The binder covered a patch of short strands and loops on a hemolysin-type calcium-binding region from Nostoc commune, a surface where hydrophobic and aromatic side chains lay beside aspartates. All structures here were modeled, so every effect on binding should be read as a prediction.

Target: MALQATITSMGEDTDALFGLGGNDLLNGGTGKDTLYGGTGNDVFQFDSVSDSQPGLSRDIIKDFVGNGNLPGDRIDLSGIDANTNIAGDQAFTYIGSGAFTTAGQIRYSKDILQGNTDSNLSANFEIQLEGSPLLVASDIIV

Starting binder: EETIQQAILRKGTFYVKYKSDGKTRDAAVDPKTGTAIDLKTGTRVSTKVQRRLLLQVRPLLRRAQRAQ

This is the structural model for those sequences.
Amino acid sequence: MALQATITSMGEDTDALFGLGGNDLLNGGTGKDTLYGGTGNDVFQFDSVSDSQPGLSRDIIKDFVGNGNLPGDRIDLSGIDANTNIAGDQAFTYIGSGAFTTAGQIRYSKDILQGNTDSNLSANFEIQLEGSPLLVASDIIV
Amino acid sequence: EETIQQAILRKGTFYVKYKSDGKTRDAAVDPKTGTAIDLKTGTRVSTKVQRRLLLQVRPLLRRAQRAQ
């Protein structure tokens, strides 16, 4: 992916981030944030489960357009340890709309992307993709 | 001329990165008062630049208000 402009919001505030044109990297930090990538191929980066907590505090991506193996927007979850029960940094496995069966899985149903990082088999983070766009494994960086 | 490249709306203030004469600048734009402050110098941008930035942030504000 070509280098692009980076937008990072610091702290716990509720922010709206607008990438507008160009290929951008958007990172809202903690707090409930609304992310608008705009035109271009944008990366929405989440570094911790606390960046997009489940429920009312989840971040919303307003204009996500994935494209599988073709250029398109992507969600970067590689900064999150997918399995907190195992030392080191594990990568998530995308299971489509299936139910969680183990730590380290991400699922997408309706318009909510969820990840499970522990043995509770419930979401430790959620990200809303407004408009229920198509999301395939290659749209997610793990 | 002046084109906003990126914007963050935080607590009612837009923090924008914009291009002017091939250079990238940062400003804080208060859409309620219409004022814009250059973040490097701490001083107001010109009245012309201020108006141009305000025109670009207004639609972004409307989008953000609908999301909340």
């Amino acid at each position: 992916m070509a280098l692009q402009a980076t937008i990072t919001s610091m702290g716990e505030d509720t922010d709206a981030l607008f990438g507008l044109g160009g290929n951008d990297l958007l990172n809202g930090g903690t707090g409930k944030d609304t992310l608008y990538g705009g035109t271009g191929n944008d990366v929405f980066q989440f570094d911790s489960v606390s960046d997009s907590q489940p429920g009312l505090s989840r971040d919303i991506i307003k204009d996500f357009v994935g494209n599988g193996n073709l250029p398109g927007d992507r969600i970067d979850l590689s900064g999150i340890d997918a399995n907190t029960n195992i030392a080191g940094d594990q990568a998530f496995t995308y299971i489509g709309s299936g139910a969680f069966t183990t730590a380290g899985q991400i699922r997408y149903s309706k318009d909510i992307l969820q990840g499970n990082t522990d043995s509770n088999l419930s979401a430790n983070f959620e990200i809303q993709l407004e408009g229920s766009p198509l999301l395939v494994a290659s749209d997610i960086i793990v | 001329e002046e084109t906003i490249q990126q914007a963050i709306l935080r607590k009612g203030t837009f923090y924008v990165k914009y291009k002017s004469d091939g250079k990238t600048r940062d400003a804080a734009v208060d859409p309620k008062t219409g004022t814009a402050i250059d973040l490097k110098t701490g001083t107001r941008v010109s009245t012309k630049v201020q108006r141009r930035l305000l025109l670009q942030v207004r639609p972004l504000l409307r989008r953000a208000q609908r999301a909340q």

The binder's first strand ran alongside a target strand, its A7 and L9 forming backbone hydrogen bonds with target F18 and A16. Its helix lay over target F18, L20 and Y36. Each step below changed binder residues and was compared with the baseline, the best design up to that point.

The first step made I8L and A67D. I8 had rested against target I7, D15 and L17, while A67, in the helix, only grazed target Y36 and K62. The result was a large predicted gain, and both changes entered the baseline. L8 kept the contact with L17, and D67 formed a hydrogen bond to Y36 and a salt bridge with K62. These new polar links were the likelier cause, though neither change was tested alone.

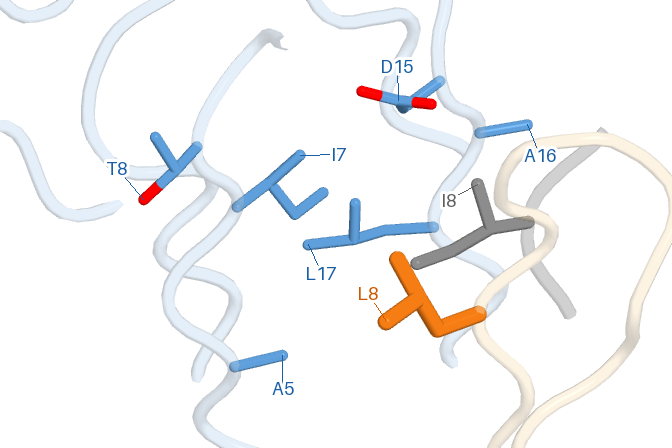
I8L near target I7, D15 and L17, with the old side chain gray, the new one orange and target residues blue. Here and below, any dashes link polar atoms that lie close in one sampled model; the text goes by what most predictions agree on, which may be fewer bonds.

Next came Q6V, K11R and K19V. In the baseline, Q6 brushed target F18, G19, L20 and D24, and neither lysine held a lasting contact. A predicted gain followed, and all three were carried forward. V6 settled against target A5, I7, G19 and D24, R11 paired with target D13, and binder L8 reached target S9; V19 made no persistent contact. Valine's preference for strands and arginine's long reach may both have helped.

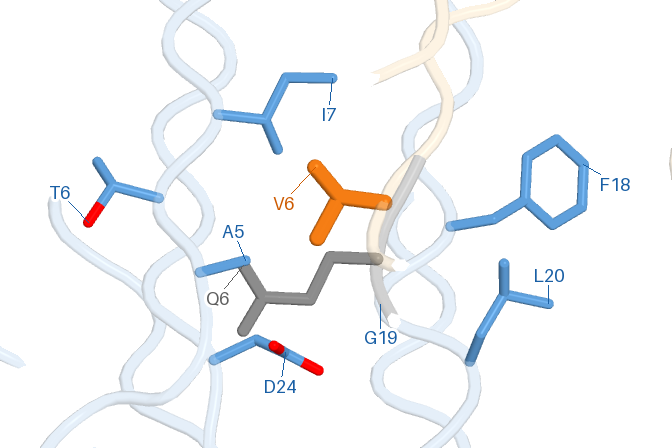
Q6V among target A5, I7, G19 and D24.

I4M, A7I and R11H altered the contacts with target L20, F18 and D13, respectively. This brought a large predicted loss. M4 still met L20, I7 touched both F18 and L20, and H11 offered D13 a hydrogen bond in place of the salt bridge. Binder F14 lost F18 and binder L60 lost L20, suggesting that the bulkier residue 7 crowded its neighbors.

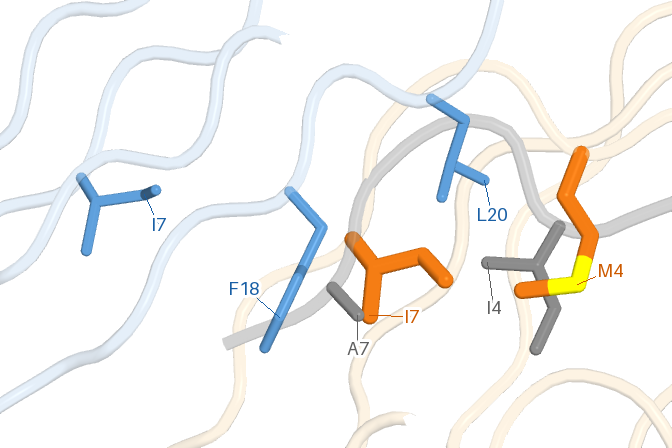
A7I and I4M beside target I7, F18 and L20.

L9E and R10N followed. L9 bonded to the backbone of target A16, while R10 formed salt bridges with target D13 and D15 and hydrogen bonds to target S9 and the M10 backbone. The pair produced a predicted loss. E9 preserved the backbone bond, but N10 kept only hydrogen bonds to the aspartates. Shifting charge toward negative beside an acidic patch probably weakened the attraction.

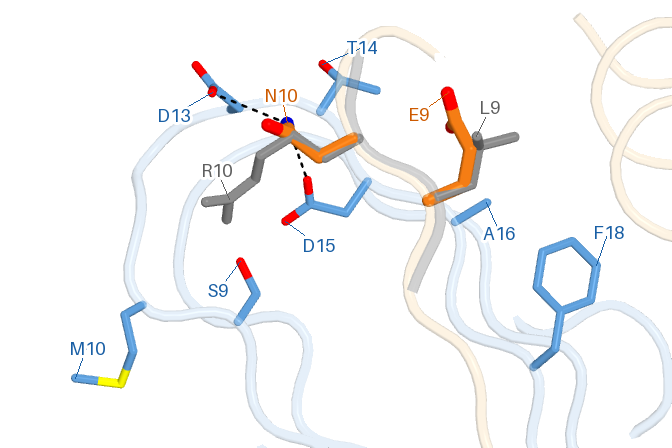
R10N and L9E near target D13, D15 and A16.

Q5R, L9N and L60G replaced residues that met target A5, the A16 backbone, and F18 and L20, respectively. The predicted loss was large. The binder could not be placed reliably, so no new contacts could be read. Glycine removed a hydrophobic side chain and may also have loosened the helix.

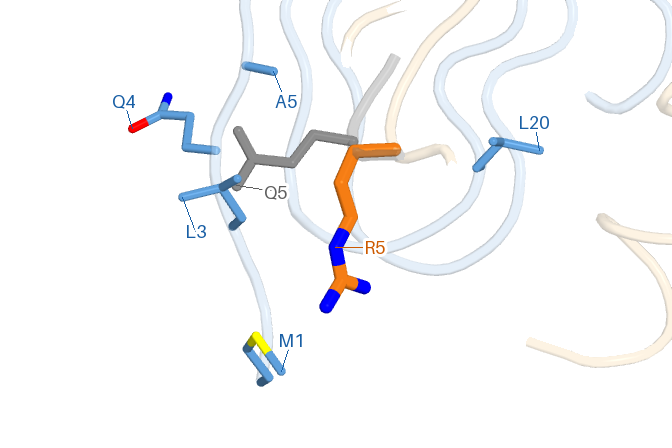
Q5R near target Q4, A5 and L20.

Another step combined I4Q, R63G and D67E. I4 lay against target L20, R63 against target Y36, and D67 engaged both Y36 and K62. A large predicted loss resulted, with the binder's position left uncertain. Stripping hydrophobic cover from L20 while disturbing the helix at Y36 was a plausible cause.

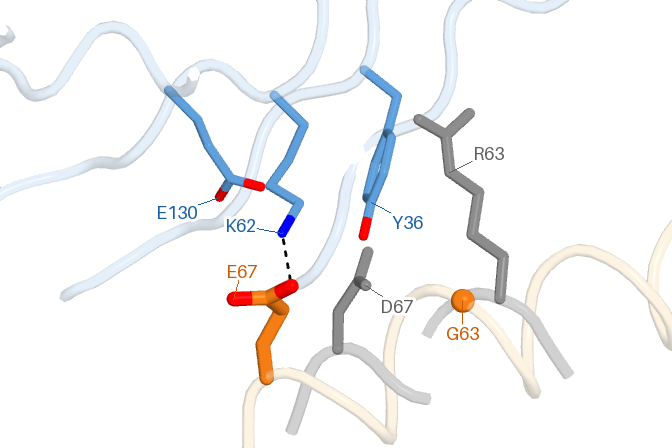
D67E and R63G near target Y36 and K62.

R11N and L60F changed the loop residue paired with target D13 and the leucine covering target F18 and L20. Together they gave a large predicted loss. N11 hardly reached D13, while F60 retained both partners. The missing salt bridge may have mattered, as may the fit of a rigid ring in leucine's place.

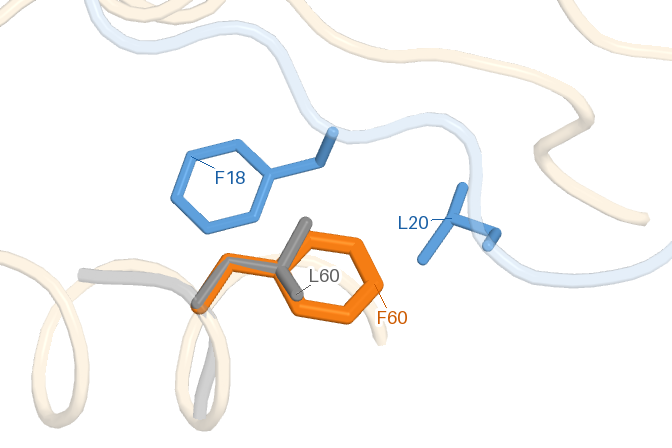
L60F beside target F18 and L20.

Q5L, L8F and G42P came next. Q5 touched target A5, L8 now spanned target I7, S9, D15 and L17, and G42 had no stable contact. The outcome was a large predicted loss. L5 merely skimmed the surface, F8 kept only I7 and L17, and P42 remained uninvolved. Binder R10 lost its bonds to S9 and D15, perhaps displaced by the nearby ring.

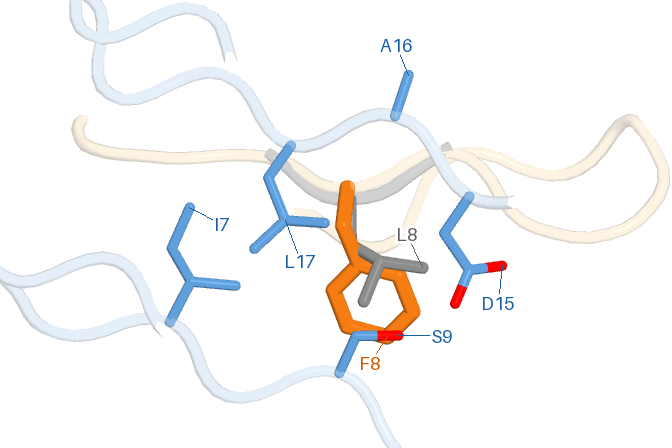
L8F near target I7, S9, D15 and L17.

F14Y, R63K and D67H involved residues resting on target F18, on Y36, and on Y36 and K62, respectively. They led to a large predicted loss. Y14 stayed on F18, and K63 touched F18 as well as Y36. H67 hydrogen-bonded to K62 but gave up the salt bridge and the bond to Y36, consistent with a need for negative charge there.

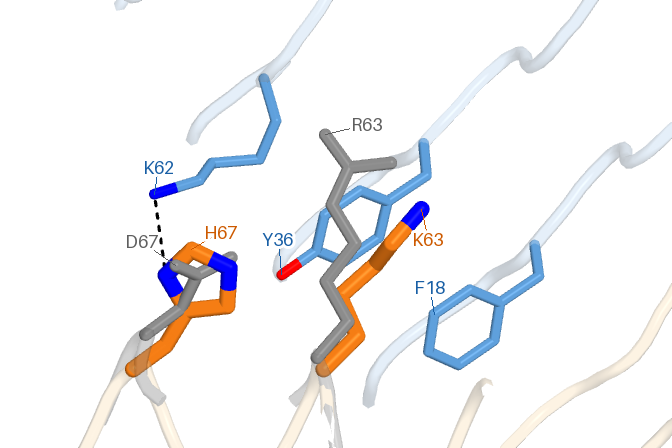
D67H and R63K beside target F18, Y36 and K62.

L8T, L9M and L60K replaced the leucines at target I7 and L17, at the A16 backbone, and at F18 and L20. Here the predicted loss was large, and no dependable arrangement emerged. Putting polar or charged groups against hydrophobic surfaces could account for it.

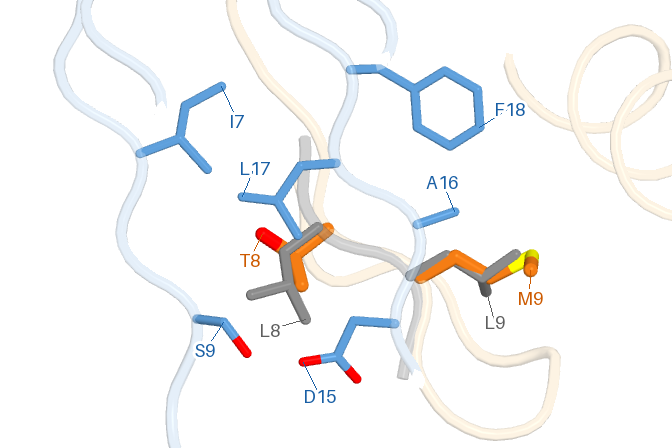
L8T and L9M near target I7, A16 and L17.

L8M and F14Y revisited the leucine spanning target I7, S9, D15 and L17 and the ring against target F18. A large predicted loss followed. M8 traded D15 for target T14, and Y14 still met F18. So modest a shift in contacts did not explain the result.

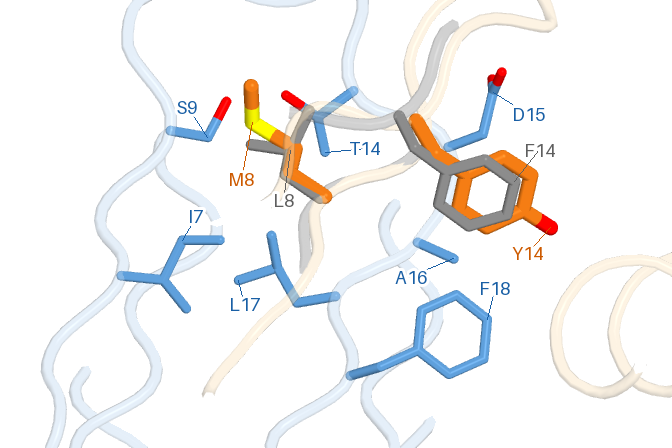
L8M and F14Y near target T14, L17 and F18.

V6Q, L8I and R11K restored starting residues where V6 met target A5, I7, G19 and D24, L8 lay between target S9 and L17, and R11 paired with target D13. This gave a predicted loss. Q6 held only I7, I8 lost S9, and K11 kept the salt bridge. Less complete packing along the strand was the likely cost.

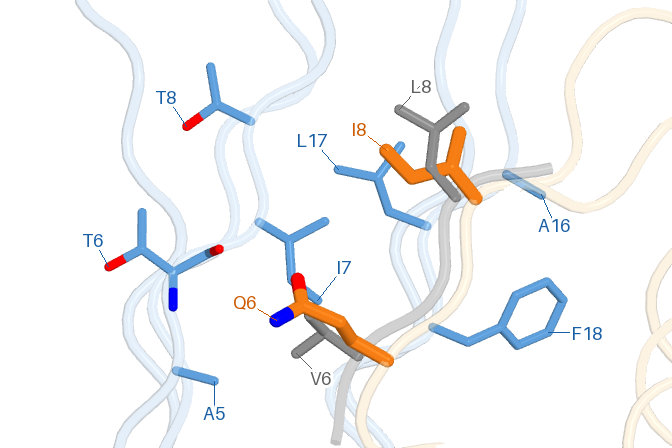
V6Q and L8I near target A5, I7 and L17.

L9I and L60I exchanged leucine for its isomer at the target A16 backbone and over target F18 and L20. The step brought a large predicted loss. I9 kept the backbone bond and added contacts with A16 and F18, and I60 kept its partners. Binder A64 gained F18 while binder A7 and F14 lost side-chain contact with it, suggesting that branching near the backbone rearranged the cluster.

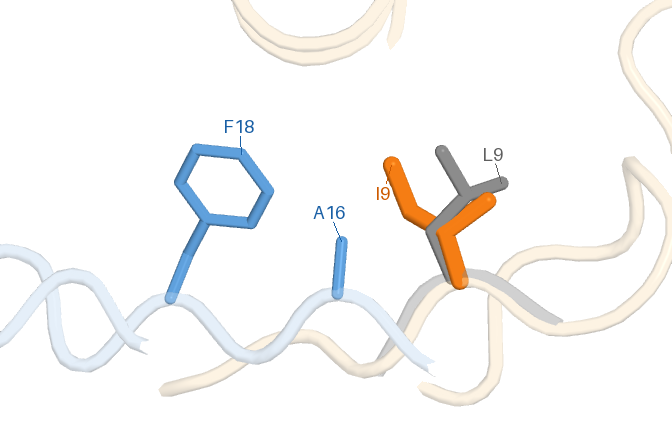
L9I beside target A16 and F18.

V6A, L8Y and R10K altered the strand where it covered target A5, I7 and L17 and paired with target D13 and D15. The predicted loss was large. A6 touched only I7, Y8 exchanged D15 for target T14, and K10 formed neither salt bridge. Keeping a positive charge was apparently insufficient, although the other changes may also have shifted the strand.

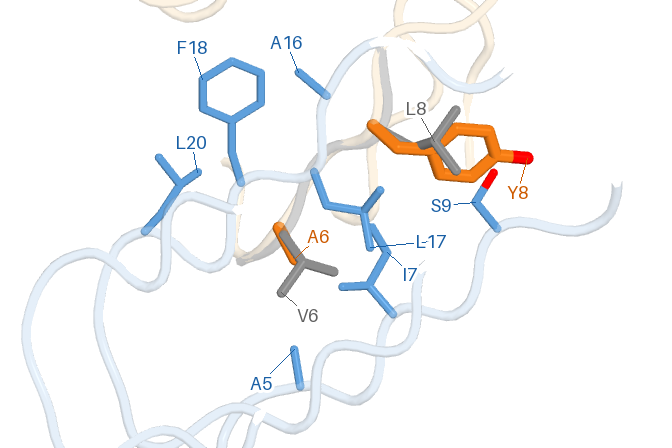
L8Y and V6A near target A5, I7 and L17.

I4L, R10L and R63H changed the partners of target L20, the D13 and D15 pair, and Y36. A large predicted loss ensued. L4 and H63 preserved their contacts, but L10 scarcely met the aspartates, and binder R11 lost its salt bridge too. A hydrocarbon side chain probably left the acidic patch poorly satisfied.

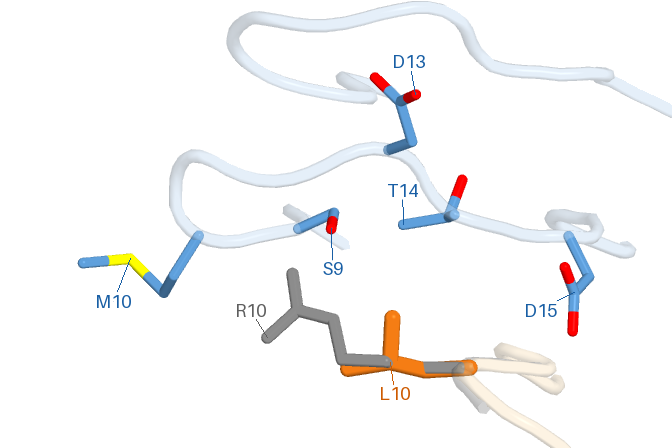
R10L near target D13, T14 and D15.

I4L, V6Y and R63K replaced residues lying on target L20, on A5, I7, G19 and D24, and on Y36. They yielded a predicted loss. L4 and K63 kept their partners, whereas Y6 lost G19 and D24, and binder L8 slipped off target I7 and D15. Tyrosine may have been too large to seat as valine did.

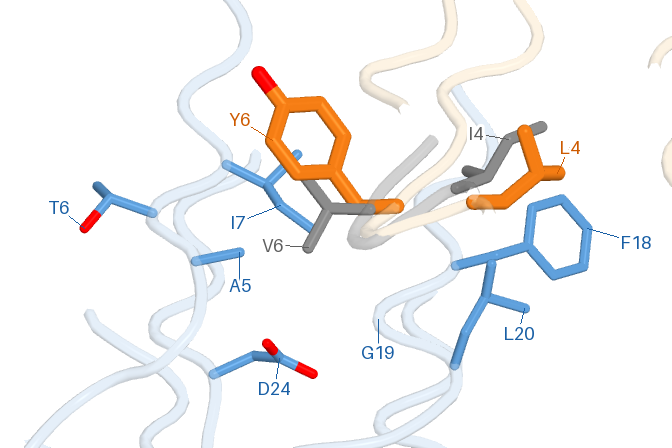
V6Y and I4L near target A5, I7 and L20.

R11M, L60G and R63F substituted the residues at target D13, at F18 and L20, and at Y36. The predicted loss was large, and the model found no convincing placement. As before, glycine at position 60 could have undermined the hydrophobic cluster, here compounded by removing a charge.

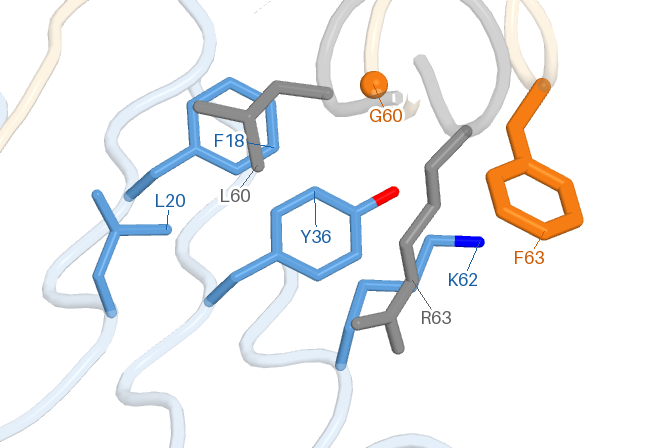
R63F and L60G near target F18, L20 and Y36.

A7L and L60M changed two residues in contact with target F18, the latter also touching target L20. The result was a large predicted loss. Both replacements kept the same partners, so the contacts offered no explanation, though crowding at position 7 would fit the earlier isoleucine result.

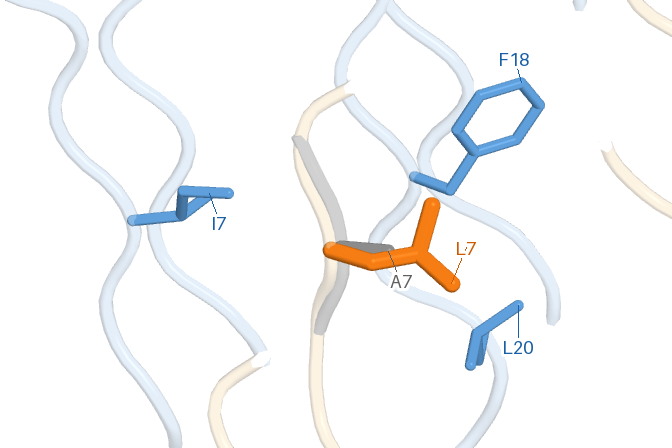
A7L beside target I7, F18 and L20.

Q5T and R10E replaced the glutamine on target A5 and the arginine bridging target D13 and D15. This produced a large predicted loss. T5 made only glancing contacts. E10 hydrogen-bonded to the target G11 backbone but placed its negative charge near D15, probably turning attraction into repulsion.

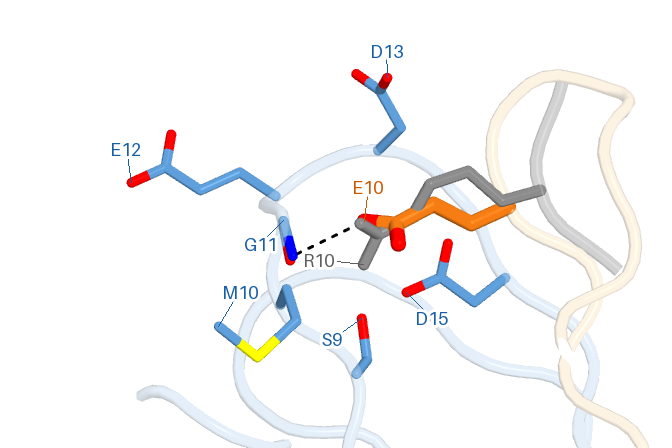
R10E near target G11, D13 and D15.

The best design was the one from the second step, carrying Q6V, I8L, K11R, K19V and A67D. It showed a large predicted gain over the start, with a confidently modeled interface.

Final binder: EETIQVALLRRGTFYVKYVSDGKTRDAAVDPKTGTAIDLKTGTRVSTKVQRRLLLQVRPLLRRAQRDQ

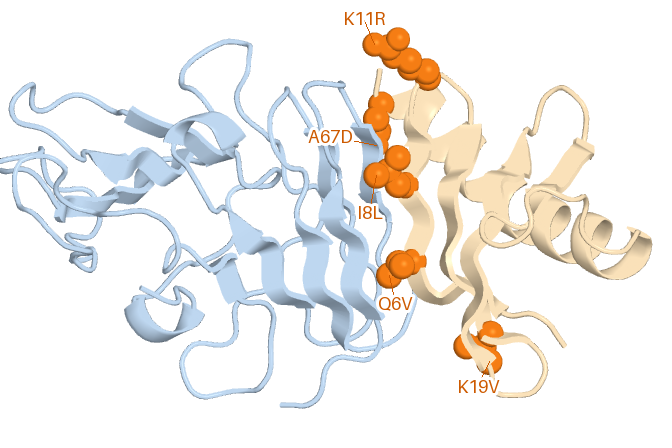
The final complex, with the target pale blue, the binder pale orange and side chains that differ from the start as orange spheres.

Because changes always came in groups, the preferences at single positions remained inferences. The predictions favored a binder strand paired with the target backbone through positions 7 and 9, with compact valine at 6 and leucine at 8 covering target I7 and L17. Around target F18 and L20, they favored a close-fitting hydrophobic group of binder I4, a small A7, F14 and L60. Charges were best matched at both ends: arginines at binder 10 and 11 for target D13 and D15, and aspartate at 67 for target K62 and Y36, with binder R63 also lying on that tyrosine. They disfavored extra bulk at 6, 7 or 8, neutral or acidic residues at 10, glycine in the helix, and even conservative replacements for L60.